Minibinder design against a FAS1-like dehydratase domain

The starting design is a 90-residue minibinder modelled against a FAS1-like dehydratase domain-containing protein from Chloroflexota.

Starting design: EHIRLDLLPSPDGPPPTEQEMAEASLLPVGDKLDKATDEEMEEFLEEIREAIEDYREEAEEEDEDDARFRLLRRLMRANKRFVRRLRRRQ

Target: MEHMPLQDLDSGHEFPPESLVISESEAAAYAAAVGDRSAQPSERVPSMAVIAAGLSRFIKQLGLADGTVEVVHASQEASFNRPITPGDILQIRATLKSNAERRGSRFATVEMLFVDDAGEAVAEASSLIVVNAS

In silico complex, binder last:
Amino acid sequence: MEHMPLQDLDSGHEFPPESLVISESEAAAYAAAVGDRSAQPSERVPSMAVIAAGLSRFIKQLGLADGTVEVVHASQEASFNRPITPGDILQIRATLKSNAERRGSRFATVEMLFVDDAGEAVAEASSLIVVNAS
Amino acid sequence: EHIRLDLLPSPDGPPPTEQEMAEASLLPVGDKLDKATDEEMEEFLEEIREAIEDYREEAEEEDEDDARFRLLRRLMRANKRFVRRLRRRQ
Repeated sequence: MEHMPLQDLDSGHEFPPESLVISESEAAAYAAAVGDRSAQPSERVPSMAVIAAGLSRFIKQLGLADGTVEVVHASQEASFNRPITPGDILQIRATLKSNAERRGSRFATVEMLFVDDAGEAVAEASSLIVVNAS
Repeated sequence: EHIRLDLLPSPDGPPPTEQEMAEASLLPVGDKLDKATDEEMEEFLEEIREAIEDYREEAEEEDEDDARFRLLRRLMRANKRFVRRLRRRQ
């Protein structure tokens, strides 16, 4: 099974959907890692933990997750309609909104829609990743 | 709730907070966070903080676009080193 390299994908590419469930312990680990001392992970998953877990699925689909490629998350925008509780079952639908090369780097925007098991949109996110294109 | 994070903020604006920097920097490694020790995490985030501080000084002294691309490359290399370290412990 091969990943299509990011350089071969067109804007508008729809990723295969992903699923996501975040446990209380995963939420707590994220809060600790980022220094979020106000977090109450038994009651709520930190919003950026949801985004991080979701984006990592598509980074993996792009073949960027194995440490052989230079990549950075440069910018993030997201909106949440409600808090996410540990154990919530989410599906993530993502598209590659833009994909352009400049000065030896590739700037790709991944848009994600997070949907709960009732079919309701919970969050939207737009992530800018930058990859060494040289 | 609306969120906006940027590792390449305007050098004229406030620098990102430690939490904002961590949240933005750790997104690419999200499914490996539980594999990093506290020390590895602190070292990685310190590298990122230093790169951003240098960028803010460089952008005032040089072409801002040149400083931005230098920052991007430093962040990319730091991320790659961090991910490789986490994989090696397996």

The binder's N-terminal strand pairs with the target strand spanning Ala74 to Phe80. Helix 1 and the following loop lie near target Val34, Met48 and His73, while helix 3 stretches from target Arg103 to Asp66. All structures, and every verdict on whether binding rises, falls or holds, are computed rather than measured. Swaps always refer to binder residues.

Candidate 1. Leu5→Gly is predicted to impair binding severely. Leu5, in the strand, rests against target Met48 and shares a backbone hydrogen bond with target Gln76. The variant finds no reliable placement, probably because glycine removes the packing and loosens the strand.

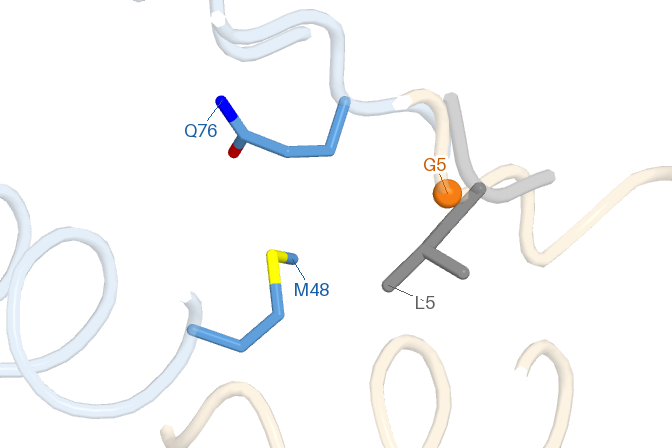
Leu5→Gly beside target Met48 and Gln76, with the old side chain gray, the new orange and target residues blue. Throughout, dashed lines are the polar contacts of just the one model drawn; the description keeps to bonds found in a majority of the models.

Candidate 2. Phe69→Arg with Lys80→His gives a large predicted loss. In helix 3, Phe69 lies against target Arg102, Arg103 and Phe107, and Lys80 against target Gly67, Thr68 and Glu70. No dependable pose emerges. Repulsion among the arginines is plausible, but neither swap is isolated.

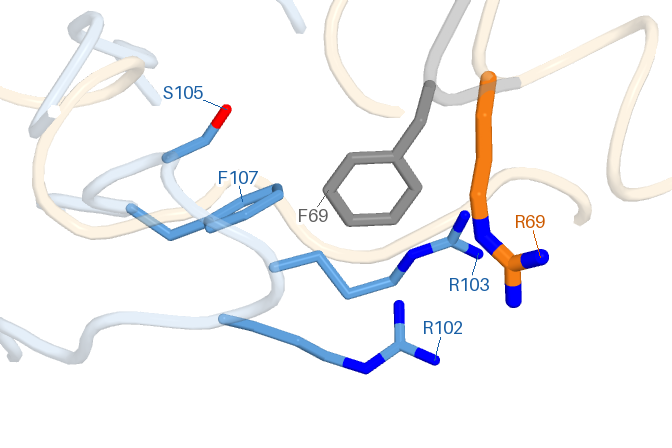
Phe69→Arg, overlaid on the earlier pose, near target Arg102, Arg103 and Phe107.

Candidate 3. With Ala22→Met in helix 1, predicted binding is reduced. Both side chains touch target Val34. Binder Leu7 gains packing with target Ala74, while Leu5 loses target Met48, suggesting that the extra bulk shifts the fit.

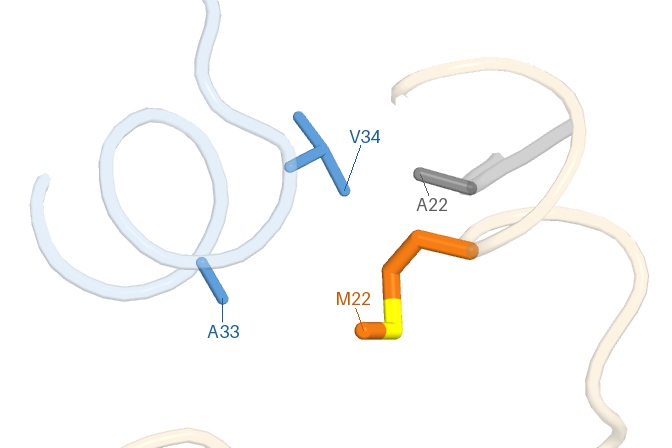
Ala22→Met beside target Ala33 and Val34.

Candidate 4. Gln19→Glu with Leu45→Asn makes the modelled interaction much weaker. Position 19 in helix 1 trades packing against target Asp36 for a like charge beside it. Leu45 in helix 2 only grazes the target, so asparagine might instead disturb the binder's fold. Binder Ala24 and Pro28 also lose target His73.

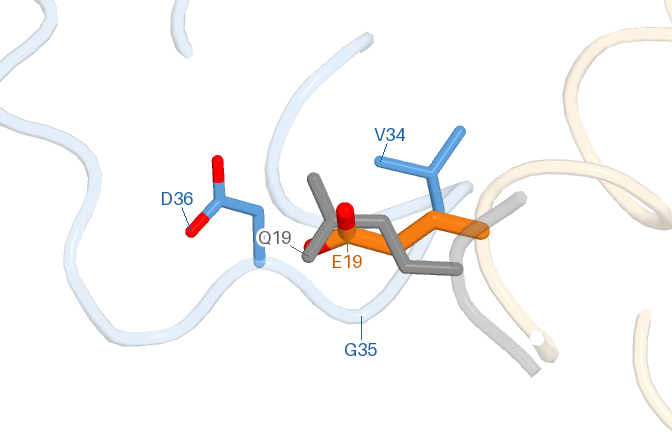
Gln19→Glu beside target Val34, Gly35 and Asp36.

Candidate 5. Pro28→Leu is predicted to improve binding. In the loop after helix 1, proline reaches only target His73, whereas leucine adds target Ile59, Val71 and Val72, apparently filling a hydrophobic patch. This becomes the running best.

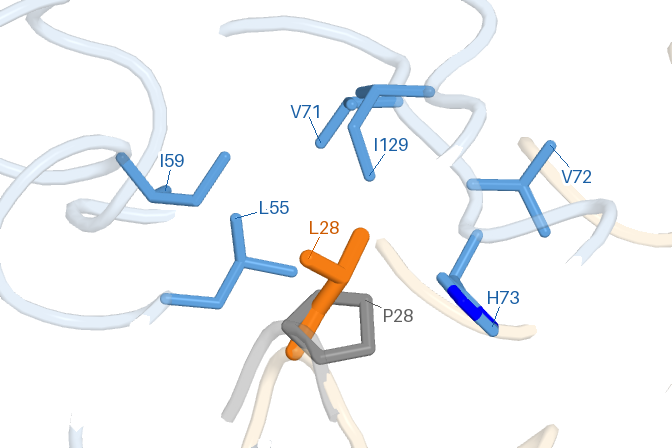
Pro28→Leu among target Ile59, Val71, Val72 and His73.

Candidate 6. Ala22→Leu brings a large predicted loss. Alanine sits against target Val34, but leucine merely brushes it and neighbouring Ala33. Despite gains elsewhere, binder Glu23 loses target Met48, and binder Asp65 its salt bridge to target Arg103. As with methionine, there seems too little room.

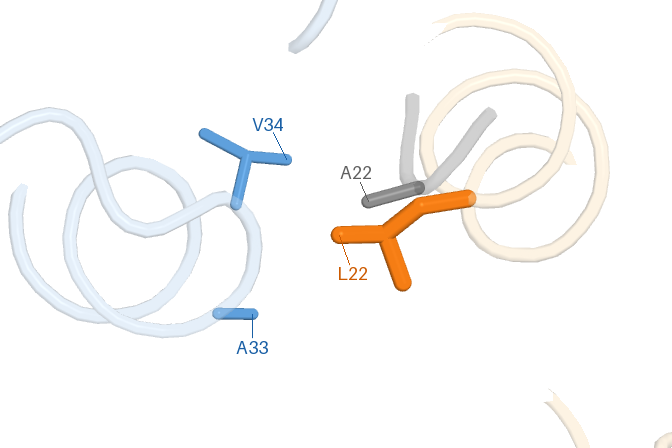
Ala22→Leu beside target Ala33 and Val34.

Candidate 7. With Glu1→Gln and Leu27→Ser, predicted binding is improved. Position 1 loses its salt bridge to target Arg44 but keeps hydrogen bonds to target Ser47 and Phe80. Position 27 in helix 1 gives up target Leu55, still touches target Ala52 and His73, and adds a hydrogen bond to that histidine. The bond may help, though credit cannot be divided. Both swaps enter the running best.

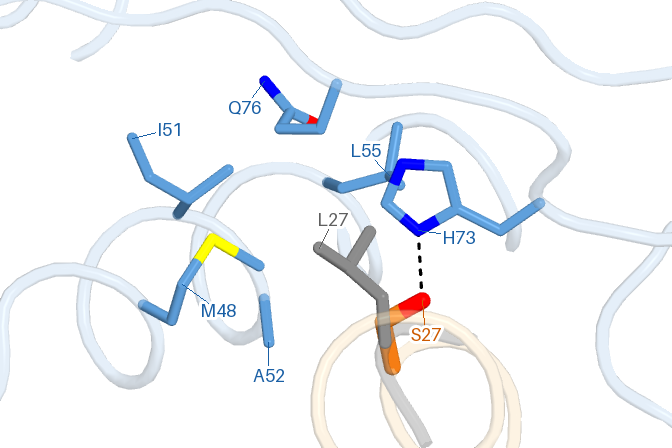
Leu27→Ser near target Ala52, Leu55 and His73.

Candidate 8. Arg87→Ile leaves predicted binding about unchanged. Near the end of helix 3, isoleucine still touches target Asp66 but cannot hydrogen-bond to its backbone as arginine does. That bond appears dispensable. The running best keeps Arg87.

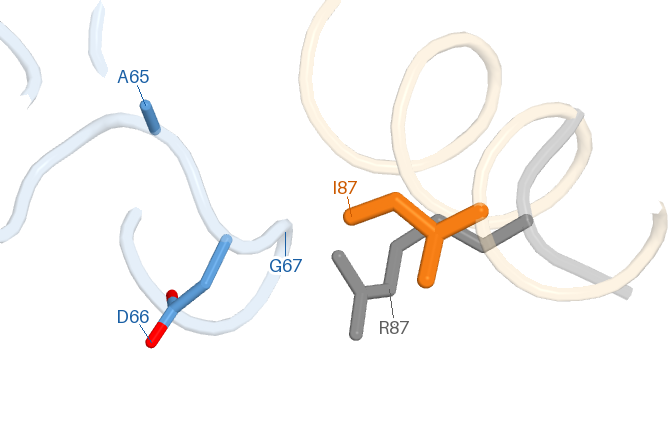
Arg87→Ile beside target Ala65, Asp66 and Gly67.

Candidate 9. The variant with Leu28→Asn and Phe69→Tyr is predicted to bind far worse. Asn28 hydrogen-bonds to the backbone of target His73 but abandons target Ile59 and Val71. Tyr69 replaces packing against target Arg102 with a hydrogen bond. Uncovering the hydrophobic patch is a likely cost, although either swap could contribute.

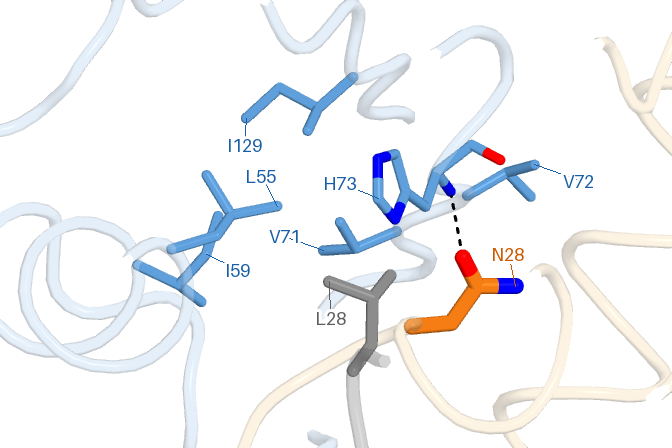
Leu28→Asn among target Ile59, Val71, Val72 and His73.

Candidate 10. Glu23→Asp weakens the modelled interaction. The shorter helix 1 side chain keeps target Met48 and gains a hydrogen bond to target Tyr30, but no longer reaches target Val34. Since the charge is the same, length seems to matter.

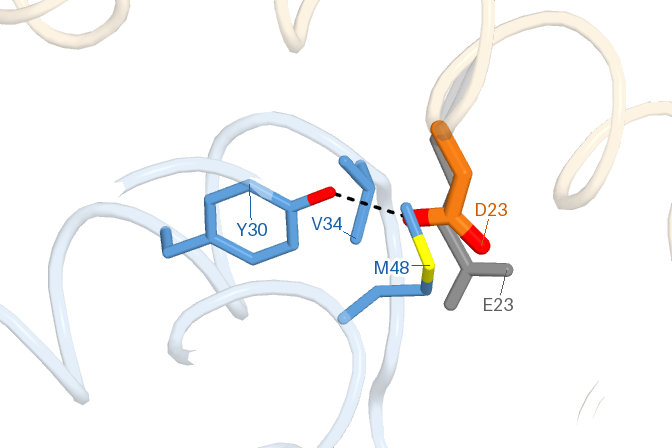
Glu23→Asp near target Tyr30, Val34 and Met48.

Candidate 11. Lys80→Val is predicted to impair binding. Lysine lies along target Thr68 and Glu70, while valine touches only the glutamate. A long, positive side chain probably suits this acidic spot better, and valine is also less favorable in helices.

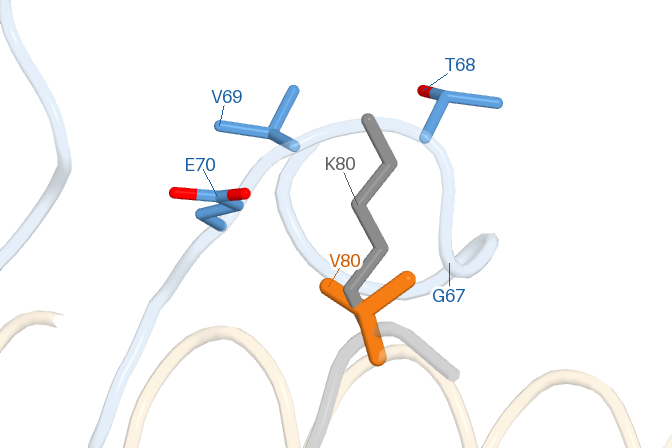
Lys80→Val beside target Thr68 and Glu70.

Candidate 12. With Ile3→Glu and Glu23→Arg, predicted binding is greatly reduced. Glu3 preserves the strand pairing but loses packing with target Met48 and Ala78, and binder Leu5 also leaves that methionine. Arg23 retains target Val34 and Met48 and adds target Tyr30. Charge at nonpolar position 3 is a plausible cause, but is not tested alone.

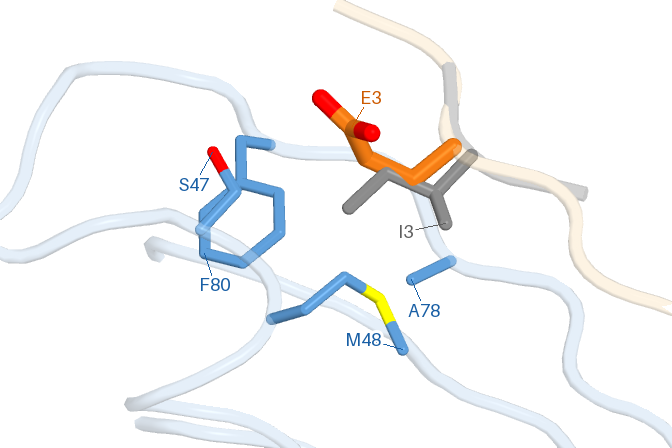
Ile3→Glu among target Ser47, Met48, Ala78 and Phe80.

Candidate 13. Gly30→Tyr yields a predicted gain. The loop glycine has no lasting target contact. Tyrosine settles against the target's Tyr30, Ala49, Ala52 and Ala53 and hydrogen-bonds to its Glu26. The small alanines seem to leave room for a ring with a polar tip. The swap joins the running best.

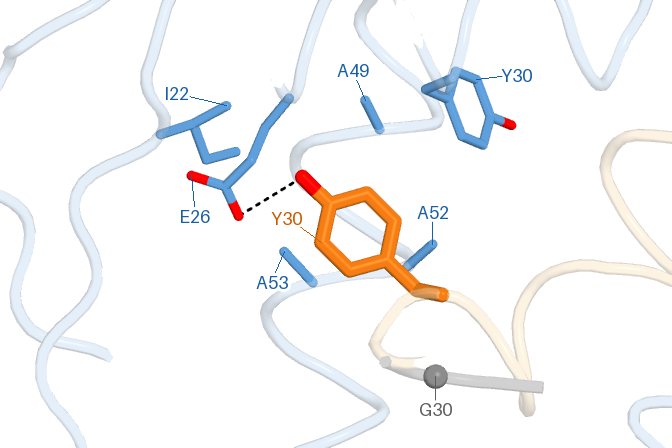
Gly30→Tyr near target Glu26, Tyr30, Ala49, Ala52 and Ala53.

Candidate 14. Ile3→Val with Arg87→Val makes little difference to predicted binding. Val3 drops target Ser47 and Phe80 but holds target Met48 and the strand pairing, which may suffice. Val87 touches target Asp66 without the former hydrogen bond. Neither swap is kept.

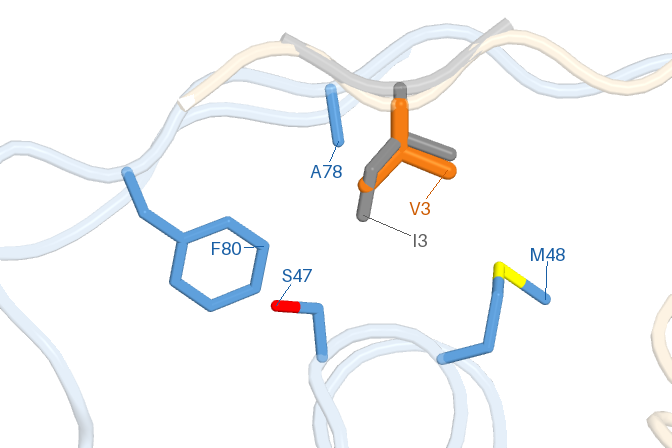
Ile3→Val among target Ser47, Met48, Ala78 and Phe80.

Candidate 15. After Arg4→Leu and Asn79→His, the modelled interaction is about as strong as before. In the strand, Leu4 touches target Glu77 without arginine's salt bridge. In helix 3, His79 only skims target Val71, whose backbone asparagine hydrogen-bonds to. Neither polar contact looks essential, and the running best stands.

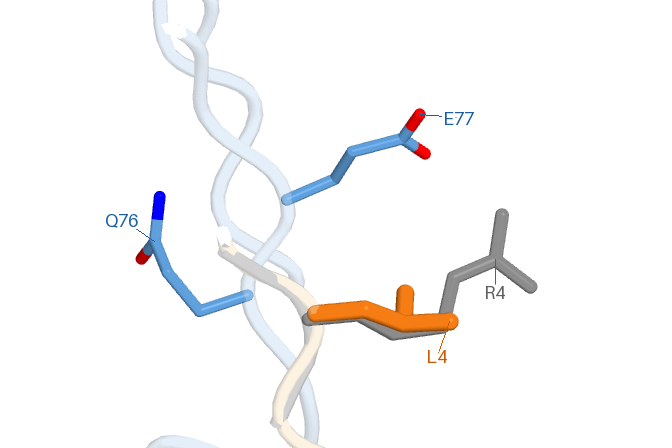
Arg4→Leu beside target Gln76 and Glu77.

Candidate 16. Glu23→Pro gives a predicted loss. Proline removes a like charge near target Asp36 and keeps target Met48 but, like aspartate, loses target Val34. It may also distort helix 1, since binder Gln19, Leu28 and Asp31 shed contacts too.

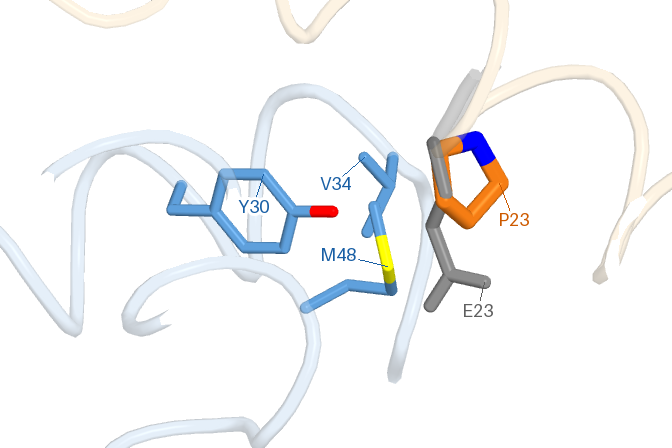
Glu23→Pro near target Tyr30, Val34 and Met48.

Candidate 17. With Asp31→Tyr and Arg84→Ala, predicted binding is essentially unchanged. Loop position 31 exchanges a hydrogen bond to target Ser56 for packing against target Ala53 and Ser56 and a bond to target Arg57. Position 84 in helix 3 loses its hold on target Gly67. The effects may cancel or both be small, and neither swap is kept.

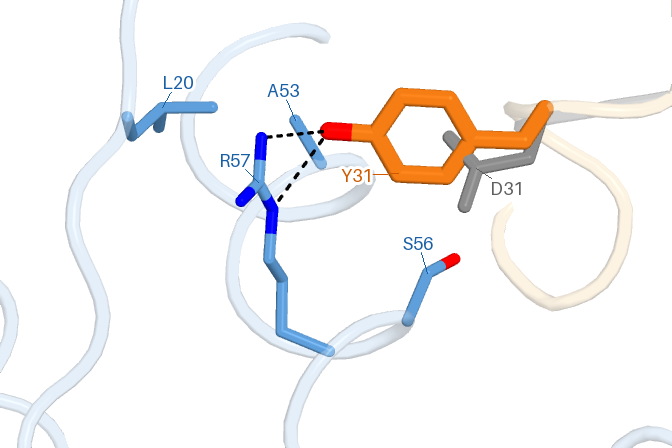
Asp31→Tyr near target Ala53, Ser56 and Arg57.

The overall best is candidate 13, carrying Glu1→Gln, Leu27→Ser, Pro28→Leu and Gly30→Tyr. It is predicted to bind far better than the start, with a confidently modelled interface.

Final design: QHIRLDLLPSPDGPPPTEQEMAEASLSLVYDKLDKATDEEMEEFLEEIREAIEDYREEAEEEDEDDARFRLLRRLMRANKRFVRRLRRRQ

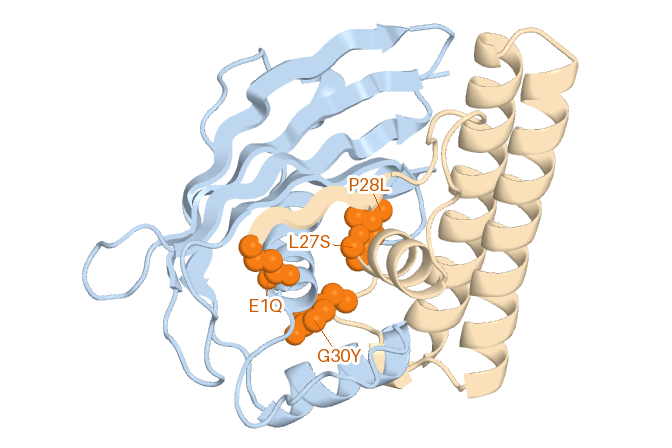
The final complex, with the target pale blue, the binder pale orange and side chains that differ from the start as orange spheres.

The predictions favor a paired binder strand with hydrophobic side chains facing target Met48: isoleucine or valine at 3, and leucine at 5. In helix 1 they favor small alanine at 22 and a side chain at 23 long enough to reach target Val34. Binder Ser27 is supported only together with Gln1. The clearest gains come from the following loop, with leucine at 28 on the patch around target Ile59 and Val71, and tyrosine at 30 reaching target Glu26. In helix 3, the models favor keeping Phe69 and Lys80, while Met76 packs broadly but is untested.

The polar contacts of binder positions 4, 79 and 87 appear replaceable. The predictions argue against glycine at 5, bulk at 22, aspartate or proline at 23 and valine at 80. Less certainly, because the evidence comes from paired swaps, they disfavor acids at 3 and 19, asparagine at 28 and 45, and arginine at 69.